Editing a nanobody against ribosomal protein bS20

The target is the bacterial small ribosomal subunit protein bS20.

Target sequence: MAHSKSAKKRIRQNEKRRLHNKALRSAAKTAIKKVMSAIEEGNLEEAKKLLPYAQKKIDKACKRNVIHKNNGARKKSRLYRLVQSISESKEES

Starting nanobody, numbered sequentially along the chain: QVQLQESGGGLVQAGGSLRLSCAASGSDGRFLREDWDRQAPGKQRELVATIYRRGTTRYADSVKGRFTISRDNAKNTVYLQMNSLKPEDTAVYYCNAIVMYPDLPYDEYWGQGTQVTVSS

Structure prediction before any mutation:
């Protein structure tokens, strides 16, 4: 018989894993989008507040191998530097 | 790459007005912030006005109430309307942009500058 209890369990587990991985990717994307939206509005205090949350979601996706670690590190570095660049510059003096 | 071209500078008497333009071309990146800076001879460059992608503006205290930054998205052009000009406003004015590309790299671009001279 092609579909045993063991095969049905494997199908359910694969679908559960797929949905969880999608949720991790989506959470990281959403967190980054929130930081970017704050930057585009010039709301620098909000961008700084949202940055640690976005870093956490990127890290969680990386830890679960949903985003490659090199890719996650690059996203974090770029996002951090962008927030710093927008915040520090001549407007702070 | 993005290219910024300033125009509209010149000689004007105190109390007069000028409108500077900064036309952008070249890139399909996402403009996050555009600035006008100025530099008088022997002085450090100072930020004059900022406009963010969604329209929020900020001004140096020395120009508040006299200068207005605005953007025409259809022309990819940023303007600086300068009213009630003073000799102290004499400087080379530069436009500057922070542009983001896909996957979050960003660059800063500067124009070549346009001279504004305000005579008494």
């Amino acid at each position: 018989m092609a579909h045993s209890k063991s095969a049905k369990k494997r199908i359910r587990q694969n679908e559960k894993r797929r949905l969880h991985n999608k949720a991790l990717r989506s959470a990281a994307k959403t967190a980054i989008k929130k930081v970017m939206s704050a930057i585009e509005e010039g709301n620098l205090e909000e961008a700084k507040k949202l940055l640690p949350y976005a870093q956490k979601k990127i890290d969680k996706a990386c830890k679960r191998n949903v985003i490659h670690k090199n890719n996650g590190a690059r996203k974090k570095s770029r996002l951090y530097r962008l927030v710093q660049s927008i915040s520090e510059s001549k407007e702070e003096s | 790459q993005v290219q910024l071209q300033e125009s509209g500078g010149g000689l004007v008497q105190a109390g007069g007005s000028l409108r500077l333009s900064c036309a952008a071309s070249g890139s399909d990146g996402r403009f996050l912030r555009e600035d006008w800076d100025r530099q008088a001879p022997g002085k450090q460059r100072e930020l004059v006005a900022t406009i963010y992608r969604r329209g929020t503006t900020r001004y140096a205290d020395s120009v508040k109430g006299r200068f207005t930054i605005s953007r025409d998205n259809a022309k990819n052009t940023v303007y600086l309307q300068m009213n009630s000009l003073k000799p102290e406003d004499t400087a080379v004015y530069y436009c500057n942009a922070i542009v983001m590309y896909p996957d979050l790299p960003y660059d800063e671009y500067w124009g070549q500058g346009t001279q504004v001279t305000v005579s008494s």

Every structure and effect reported here comes from computational prediction rather than measurement.

1. The first variant combines p.Tyr52Gln in CDR2 with p.Tyr106Glu in CDR3. In the parent sequence, Tyr52 rests on target Glu41, Gly42 and Leu44, while Tyr106 lies against target Arg81, Leu82 and Ser85. Seemingly, the variant's predicted affinity is far lower than the parent's. No reliable binding arrangement emerges. Both edits exchange a broad ring for a flexible polar chain, which may sacrifice packing, but their effects cannot be separated.

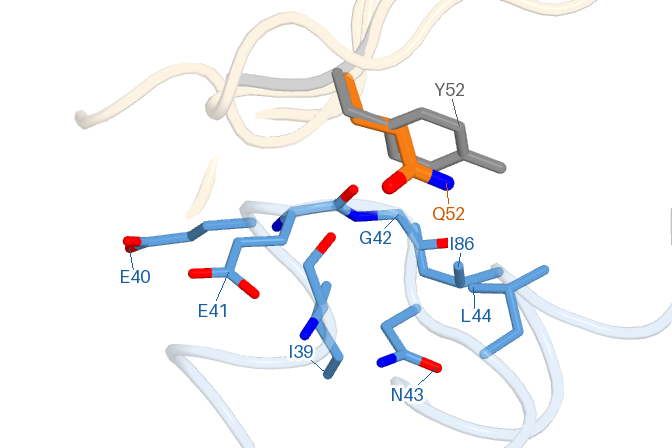
The p.Tyr52Gln edit overlaid on the parent pose near target Glu41, Gly42 and Leu44, with the old side chain gray, the new one orange and target residues blue. Only one of the repeated predictions is pictured each time, with dashes for its possible hydrogen bonds; the discussion ignores those that don't recur across predictions.

2. Next, p.Tyr52Met accompanies p.Met100Gln. Tyr52 covers the target's Glu41, Gly42 and Leu44, and Met100 in CDR3 touches its Met36. So, variant versus parent sequence: the variant is predicted to bind much more weakly. Its placement on the target is uncertain. Methionine is hydrophobic but lacks a flat, rigid face, a possible drawback at position 52, although the other edit confounds the comparison.

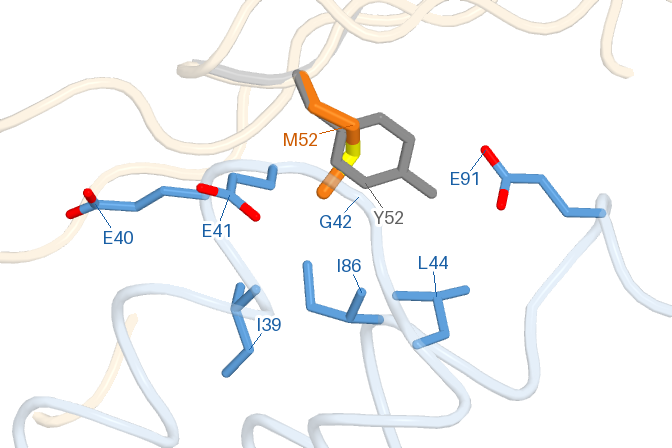
The p.Tyr52Met edit overlaid on the parent pose near target Glu41, Gly42 and Leu44.

3. This variant carries p.Leu32Arg and p.Asp103Arg. Leu32 in CDR1 nestles against target Met36, Glu40 and Leu82. Asp103 in CDR3 forms a salt bridge with target Lys75, and its backbone hydrogen-bonds to target Arg78. The pair is likely a major setback for predicted binding. No dependable complex is obtained. One arginine brings charge to a largely hydrophobic patch and the other faces positive neighbors, so either could be responsible.

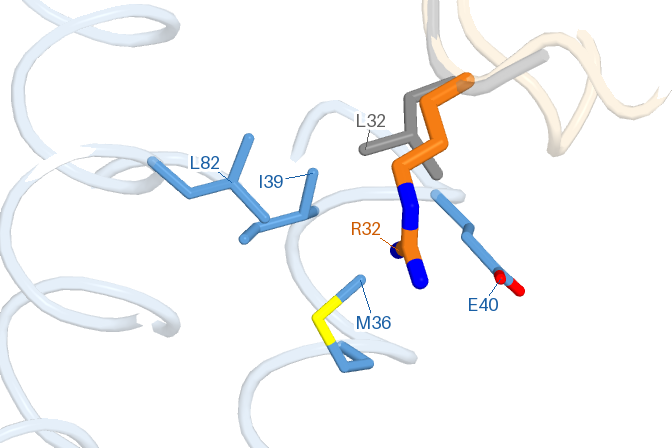
The p.Leu32Arg edit overlaid on the parent pose near target Met36, Glu40 and Leu82.

4. The edit p.Tyr52Leu alone replaces the ring lying on target Glu41, Gly42 and Leu44. The variant is set against the parent sequence, and its predicted binding is far inferior. It has no well-defined position on the target. This single change suggests that hydrophobicity is insufficient here: glycine leaves the target backbone exposed, and a flat ring probably covers it better than a branched chain.

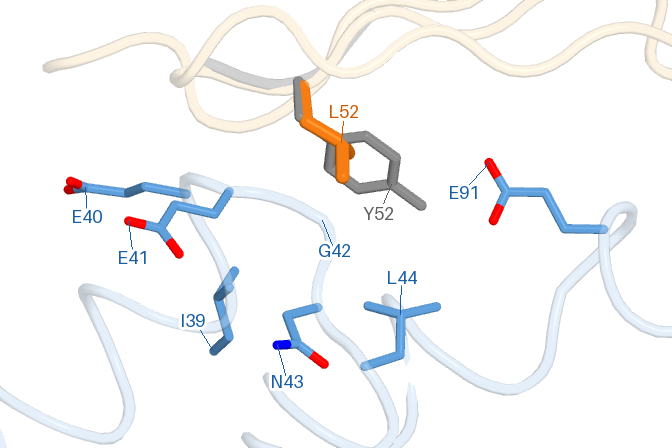
The p.Tyr52Leu edit overlaid on the parent pose near target Glu41, Gly42 and Leu44.

5. The edit p.Leu32Met alters the residue touching target Met36, Glu40 and Leu82. If the binder undergoes this edit, its complex is expected to form about as readily. Met32 meets target Ile39 and Glu40 instead. A nonpolar chain of similar volume apparently trades one set of neighbors for another, and the parent sequence is retained.

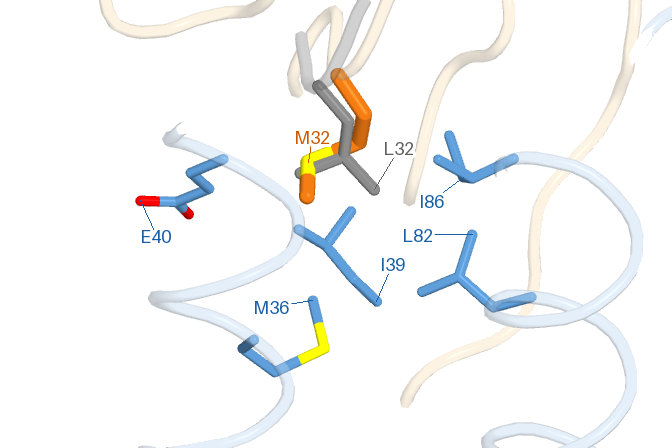
The p.Leu32Met edit among target Met36, Ile39, Glu40 and Leu82.

6. With p.Tyr106His, a different ring replaces the one against target Arg81, Leu82 and Ser85. I'd call this edit a winner for predicted binding. His106 keeps those neighbors and adds a hydrogen bond to Ser85, while binder Met100 gains contact with target Leu82. The compact imidazole plausibly helps by combining packing with a well-placed polar atom. This variant becomes the parent sequence.

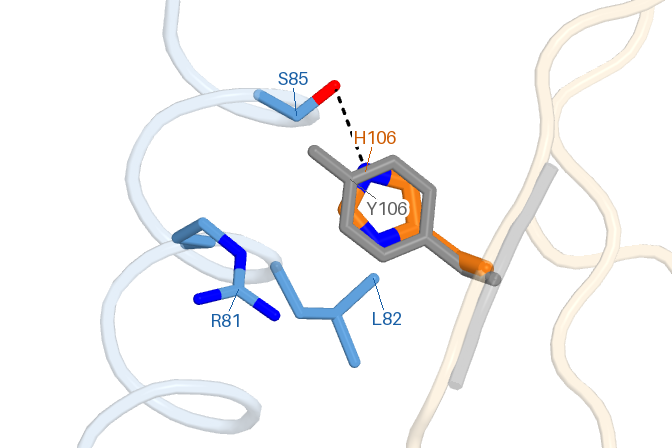
The p.Tyr106His edit beside target Arg81, Leu82 and Ser85.

7. The edits p.Tyr52Asn and p.Pro105Leu come together. In the current parent, Tyr52 contacts target Gly42 and Leu44, and Pro105 in CDR3 leans on target Arg78. The variant's predicted affinity appears far lower than that of the parent sequence. No trustworthy arrangement results. Losing the ring at position 52 fits the earlier pattern, though a contribution from replacing proline cannot be excluded.

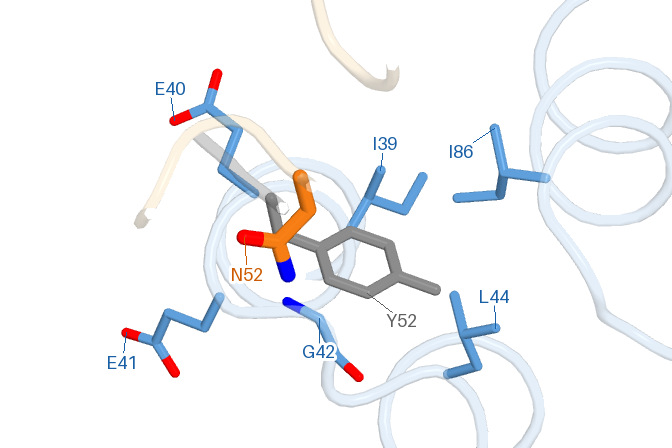
The p.Tyr52Asn edit near target Gly42 and Leu44.

8. The edit p.Leu32Ile moves the branch point of a side chain that now touches target Met36, Ile39 and Leu82. So, variant versus parent sequence: they are predicted to bind about equally. Ile32 contacts only target Glu40. Elsewhere, binder Arg33 and Leu104 pick up target Lys90 and Lys75, respectively, while some other contacts lapse, including a hydrogen bond from binder Asn96 to Lys90. These shifts may offset one another, and the edit is not kept.

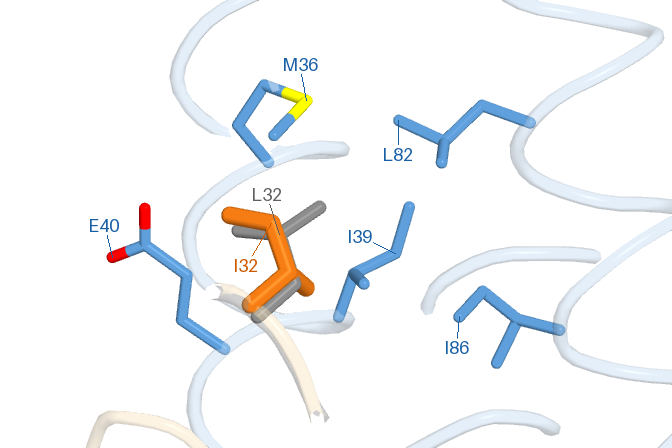
The p.Leu32Ile edit among target Met36, Ile39, Glu40 and Leu82.

9. Here p.Leu32Lys joins p.Leu104Phe. Binder Leu32 sits against target Met36, Ile39 and Leu82, and Leu104 in CDR3 against target Ile32, Arg78 and Leu79. The combination is likely a severe setback for predicted binding. The variant finds no convincing placement. Lysine may be costly to bury, and phenylalanine may crowd the space between the target's helices, but neither effect is isolated.

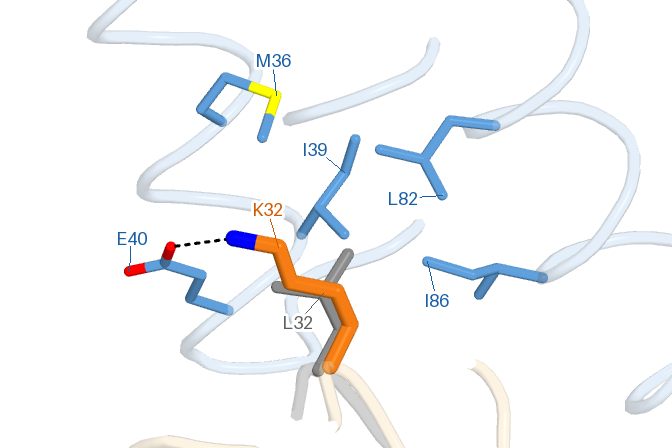
The p.Leu32Lys edit near target Met36, Ile39 and Leu82.

10. This variant pairs p.Tyr52Phe with p.Pro105Glu, changing the residue on target Gly42 and Leu44 and the one on target Arg78. Set against the parent sequence, its predicted binding is superior. Phe52 preserves the contacts of tyrosine, suggesting that the hydroxyl is dispensable. Glu105 still lies along Arg78 and adds a salt bridge to it. Charge pairing is a plausible source of the gain, although neither edit is tested alone. Both enter the parent sequence.

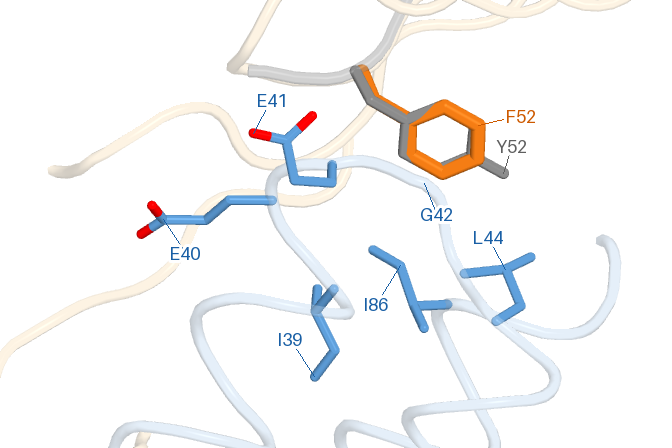
The p.Tyr52Phe edit beside target Gly42 and Leu44.

11. The edit p.Arg53Leu changes a CDR2 residue that rests against target Glu40. If the binder undergoes this edit, the complex is predicted to form about as readily. Leu53 also touches Glu40. The arginine makes no salt bridge in the parent, which may be why its charge can be spared. The parent sequence stands.

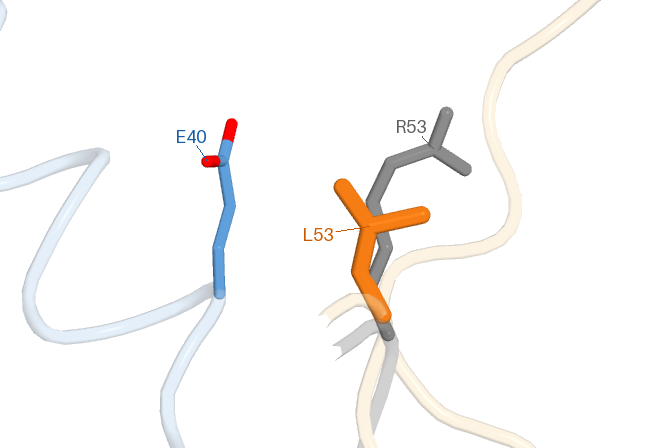
The p.Arg53Leu edit beside target Glu40.

12. The next edits are p.Arg33Ile and p.Arg53Pro. Arg33 in CDR1 lies against target Ile86 and hydrogen-bonds to its backbone, while Arg53 touches target Glu40. I'd call the pair a loser for predicted binding. Ile33 contacts target Ile39, Ile86 and Lys90 but cannot supply the hydrogen bond, and Pro53 stays on Glu40. Binder His106 also loses its bond to target Ser85. The missing hydrogen bonds or proline's backbone constraint could outweigh the added packing. Neither edit is kept.

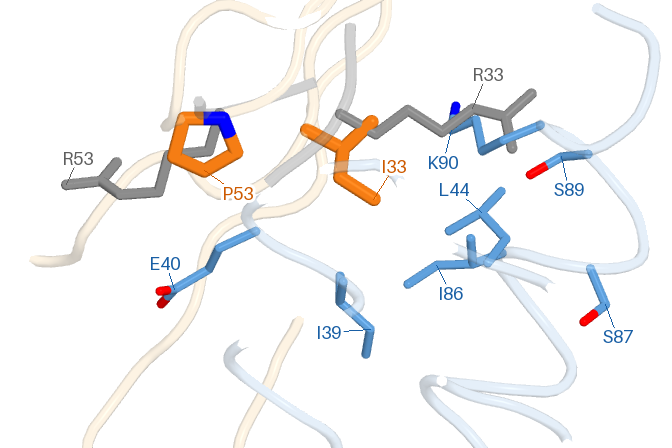
The p.Arg33Ile and p.Arg53Pro edits near target Ile39, Glu40, Ile86 and Lys90.

13. Within CDR3, p.Met100Leu accompanies p.Glu108Arg. Met100 contacts target Met36, whereas Glu108 only grazes target Lys90. Seemingly, this variant's predicted affinity is higher than that of the parent sequence. Leu100 maintains the Met36 contact. Arg108 hydrogen-bonds to the backbone of target Ser85 and lies against Lys90 despite their like charges, and framework Asp37 of the binder gains a salt bridge with Lys90. These additions may outweigh the repulsion, though credit belongs to the pair. Both edits are carried forward.

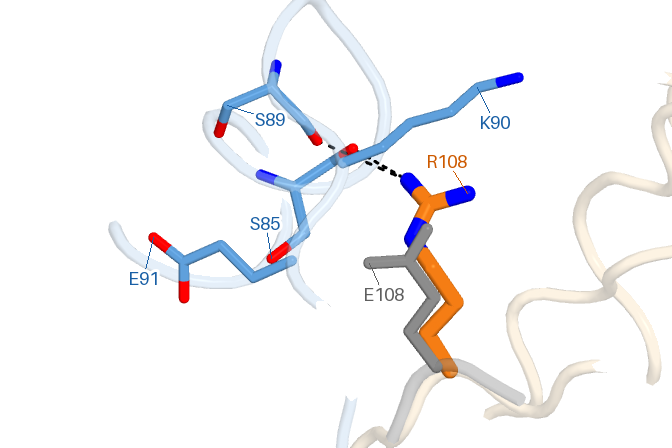
The p.Glu108Arg edit near target Ser85 and Lys90.

14. Now p.Arg53Leu is combined with p.Leu100Gln. In this parent, Arg53 touches target Glu40 and shares a backbone-to-backbone hydrogen bond with it, while Leu100 meets target Met36. So, variant versus parent sequence: predicted binding is about the same. Leu53 keeps the packing without the hydrogen bond, and Gln100 hardly reaches Met36. Neither side chain seems critical, which points toward position 52 as the main difficulty in variant 2. The parent is unchanged.

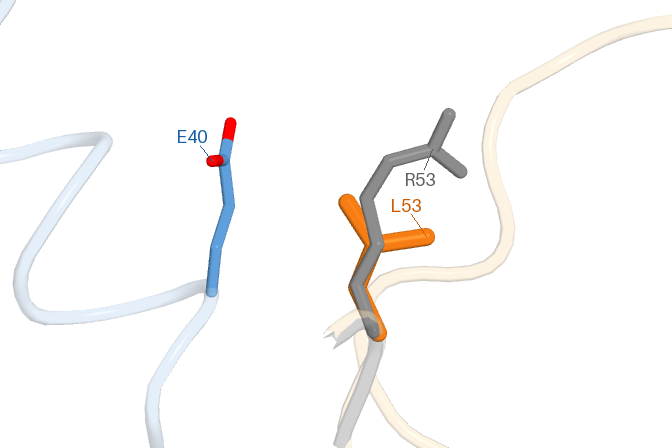
The p.Arg53Leu edit next to target Glu40.

15. This variant carries p.Phe52Leu and p.Arg108Gly. Phe52 covers target Gly42 and Leu44, and Arg108 engages the target's Ser85 backbone and Lys90. The pair is likely a setback for predicted binding. Leu52 keeps Gly42 but exchanges Leu44 for target Ile86, while Gly108 makes no lasting contact. Binder Leu32 also slips off target Met36 and Leu82. Loss of the ring, the arginine or both probably accounts for the decline, and the edits are dropped.

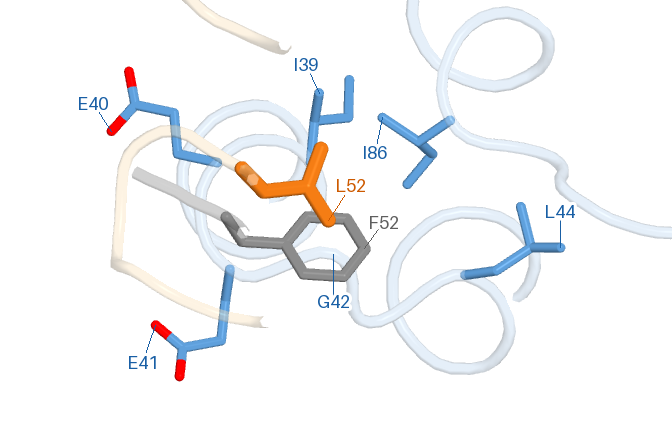
The p.Phe52Leu edit near target Gly42, Leu44 and Ile86.

16. The edit p.Arg33Lys changes a residue that touches target Ile86, hydrogen-bonds to its backbone and sits near the like-charged target Lys90. The variant is set against the parent sequence, and its predicted binding is practically indistinguishable. Lys33 preserves both interactions with Ile86, suggesting that either long hydrogen-bond donor serves. Salt bridges from binder Asp35 and Asp37 to Lys90 disappear, but so do nearby repulsions. Arginine stays.

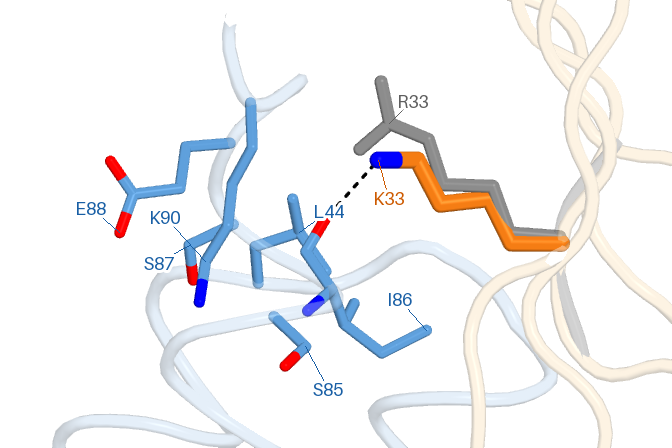
The p.Arg33Lys edit near target Ile86 and Lys90.

17. The edit p.Leu32Phe replaces the side chain among target Met36, Ile39, Glu40 and Leu82. If the binder undergoes this edit, its complex is expected to form far less readily. Phe32 touches the same residues. Binder Asp35 and Asp37 lose their salt bridges to target Lys90, but that also happens in variant 16 without a net penalty, so the contacts do not explain the drop. The ring may simply be too bulky. Leucine stays.

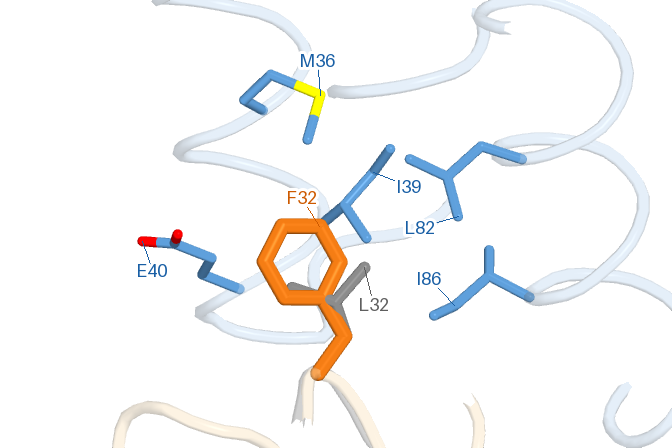
The p.Leu32Phe edit among target Met36, Ile39, Glu40 and Leu82.

18. With p.Arg53Gln, an uncharged polar residue replaces the arginine that touches target Glu40 and bonds to it through the backbone. I'd call this edit neutral for predicted binding. Gln53 retains both interactions, consistent with a position that depends little on side-chain charge. The parent sequence is retained.

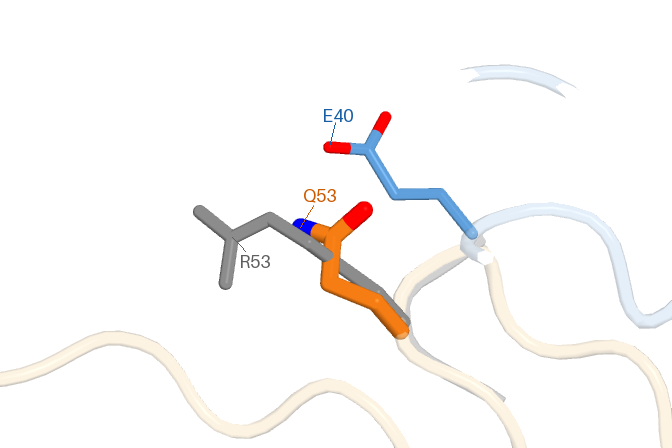
The p.Arg53Gln edit beside target Glu40.

The best design overall is variant 13, which carries p.Tyr52Phe, p.Met100Leu, p.Pro105Glu, p.Tyr106His and p.Glu108Arg. Its modelled interface is confident, and it is predicted to bind far better than the starting nanobody.

Final sequence: QVQLQESGGGLVQAGGSLRLSCAASGSDGRFLREDWDRQAPGKQRELVATIFRRGTTRYADSVKGRFTISRDNAKNTVYLQMNSLKPEDTAVYYCNAIVLYPDLEHDRYWGQGTQVTVSS

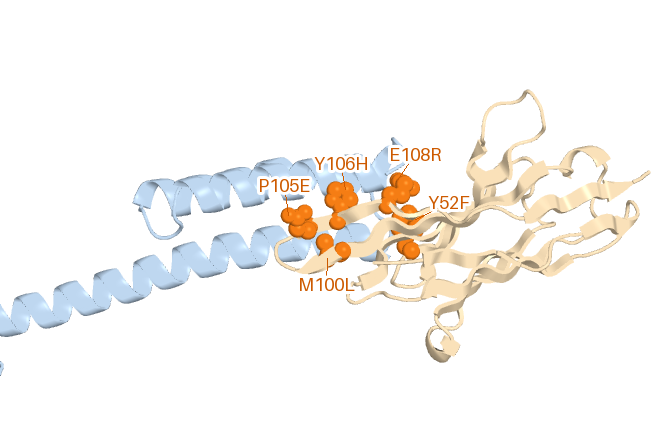
The final complex, with the target pale blue, the binder pale orange and side chains that differ from the start shown as orange spheres.

For this target, the predictions favor an aromatic ring at binder position 52, over target Gly42 and Leu44, and a medium-sized, nonaromatic hydrophobic residue at position 32, near target Met36, Ile39 and Leu82. Histidine suits position 106, where it both packs and hydrogen-bonds to target Ser85. Glutamate at 105, facing target Arg78, and arginine at 108, reaching the Ser85 backbone, are also favored, though each improves the design only as part of a pair. Position 33 accepts arginine or lysine as a donor to the target's Ile86 backbone, while positions 53 and 100 tolerate leucine or glutamine.

The modelled interface also includes binder Leu104 against target Ile32 and Leu79, and salt bridges from binder Arg30 and Arg54 to target Glu40, although their individual importance is untested. The predictions argue most clearly against removing the ring at 52 or adding one at 32. On the weaker evidence of paired edits, they also discourage positive charge at 32 or 103, phenylalanine at 104, and isoleucine at 33 together with proline at 53.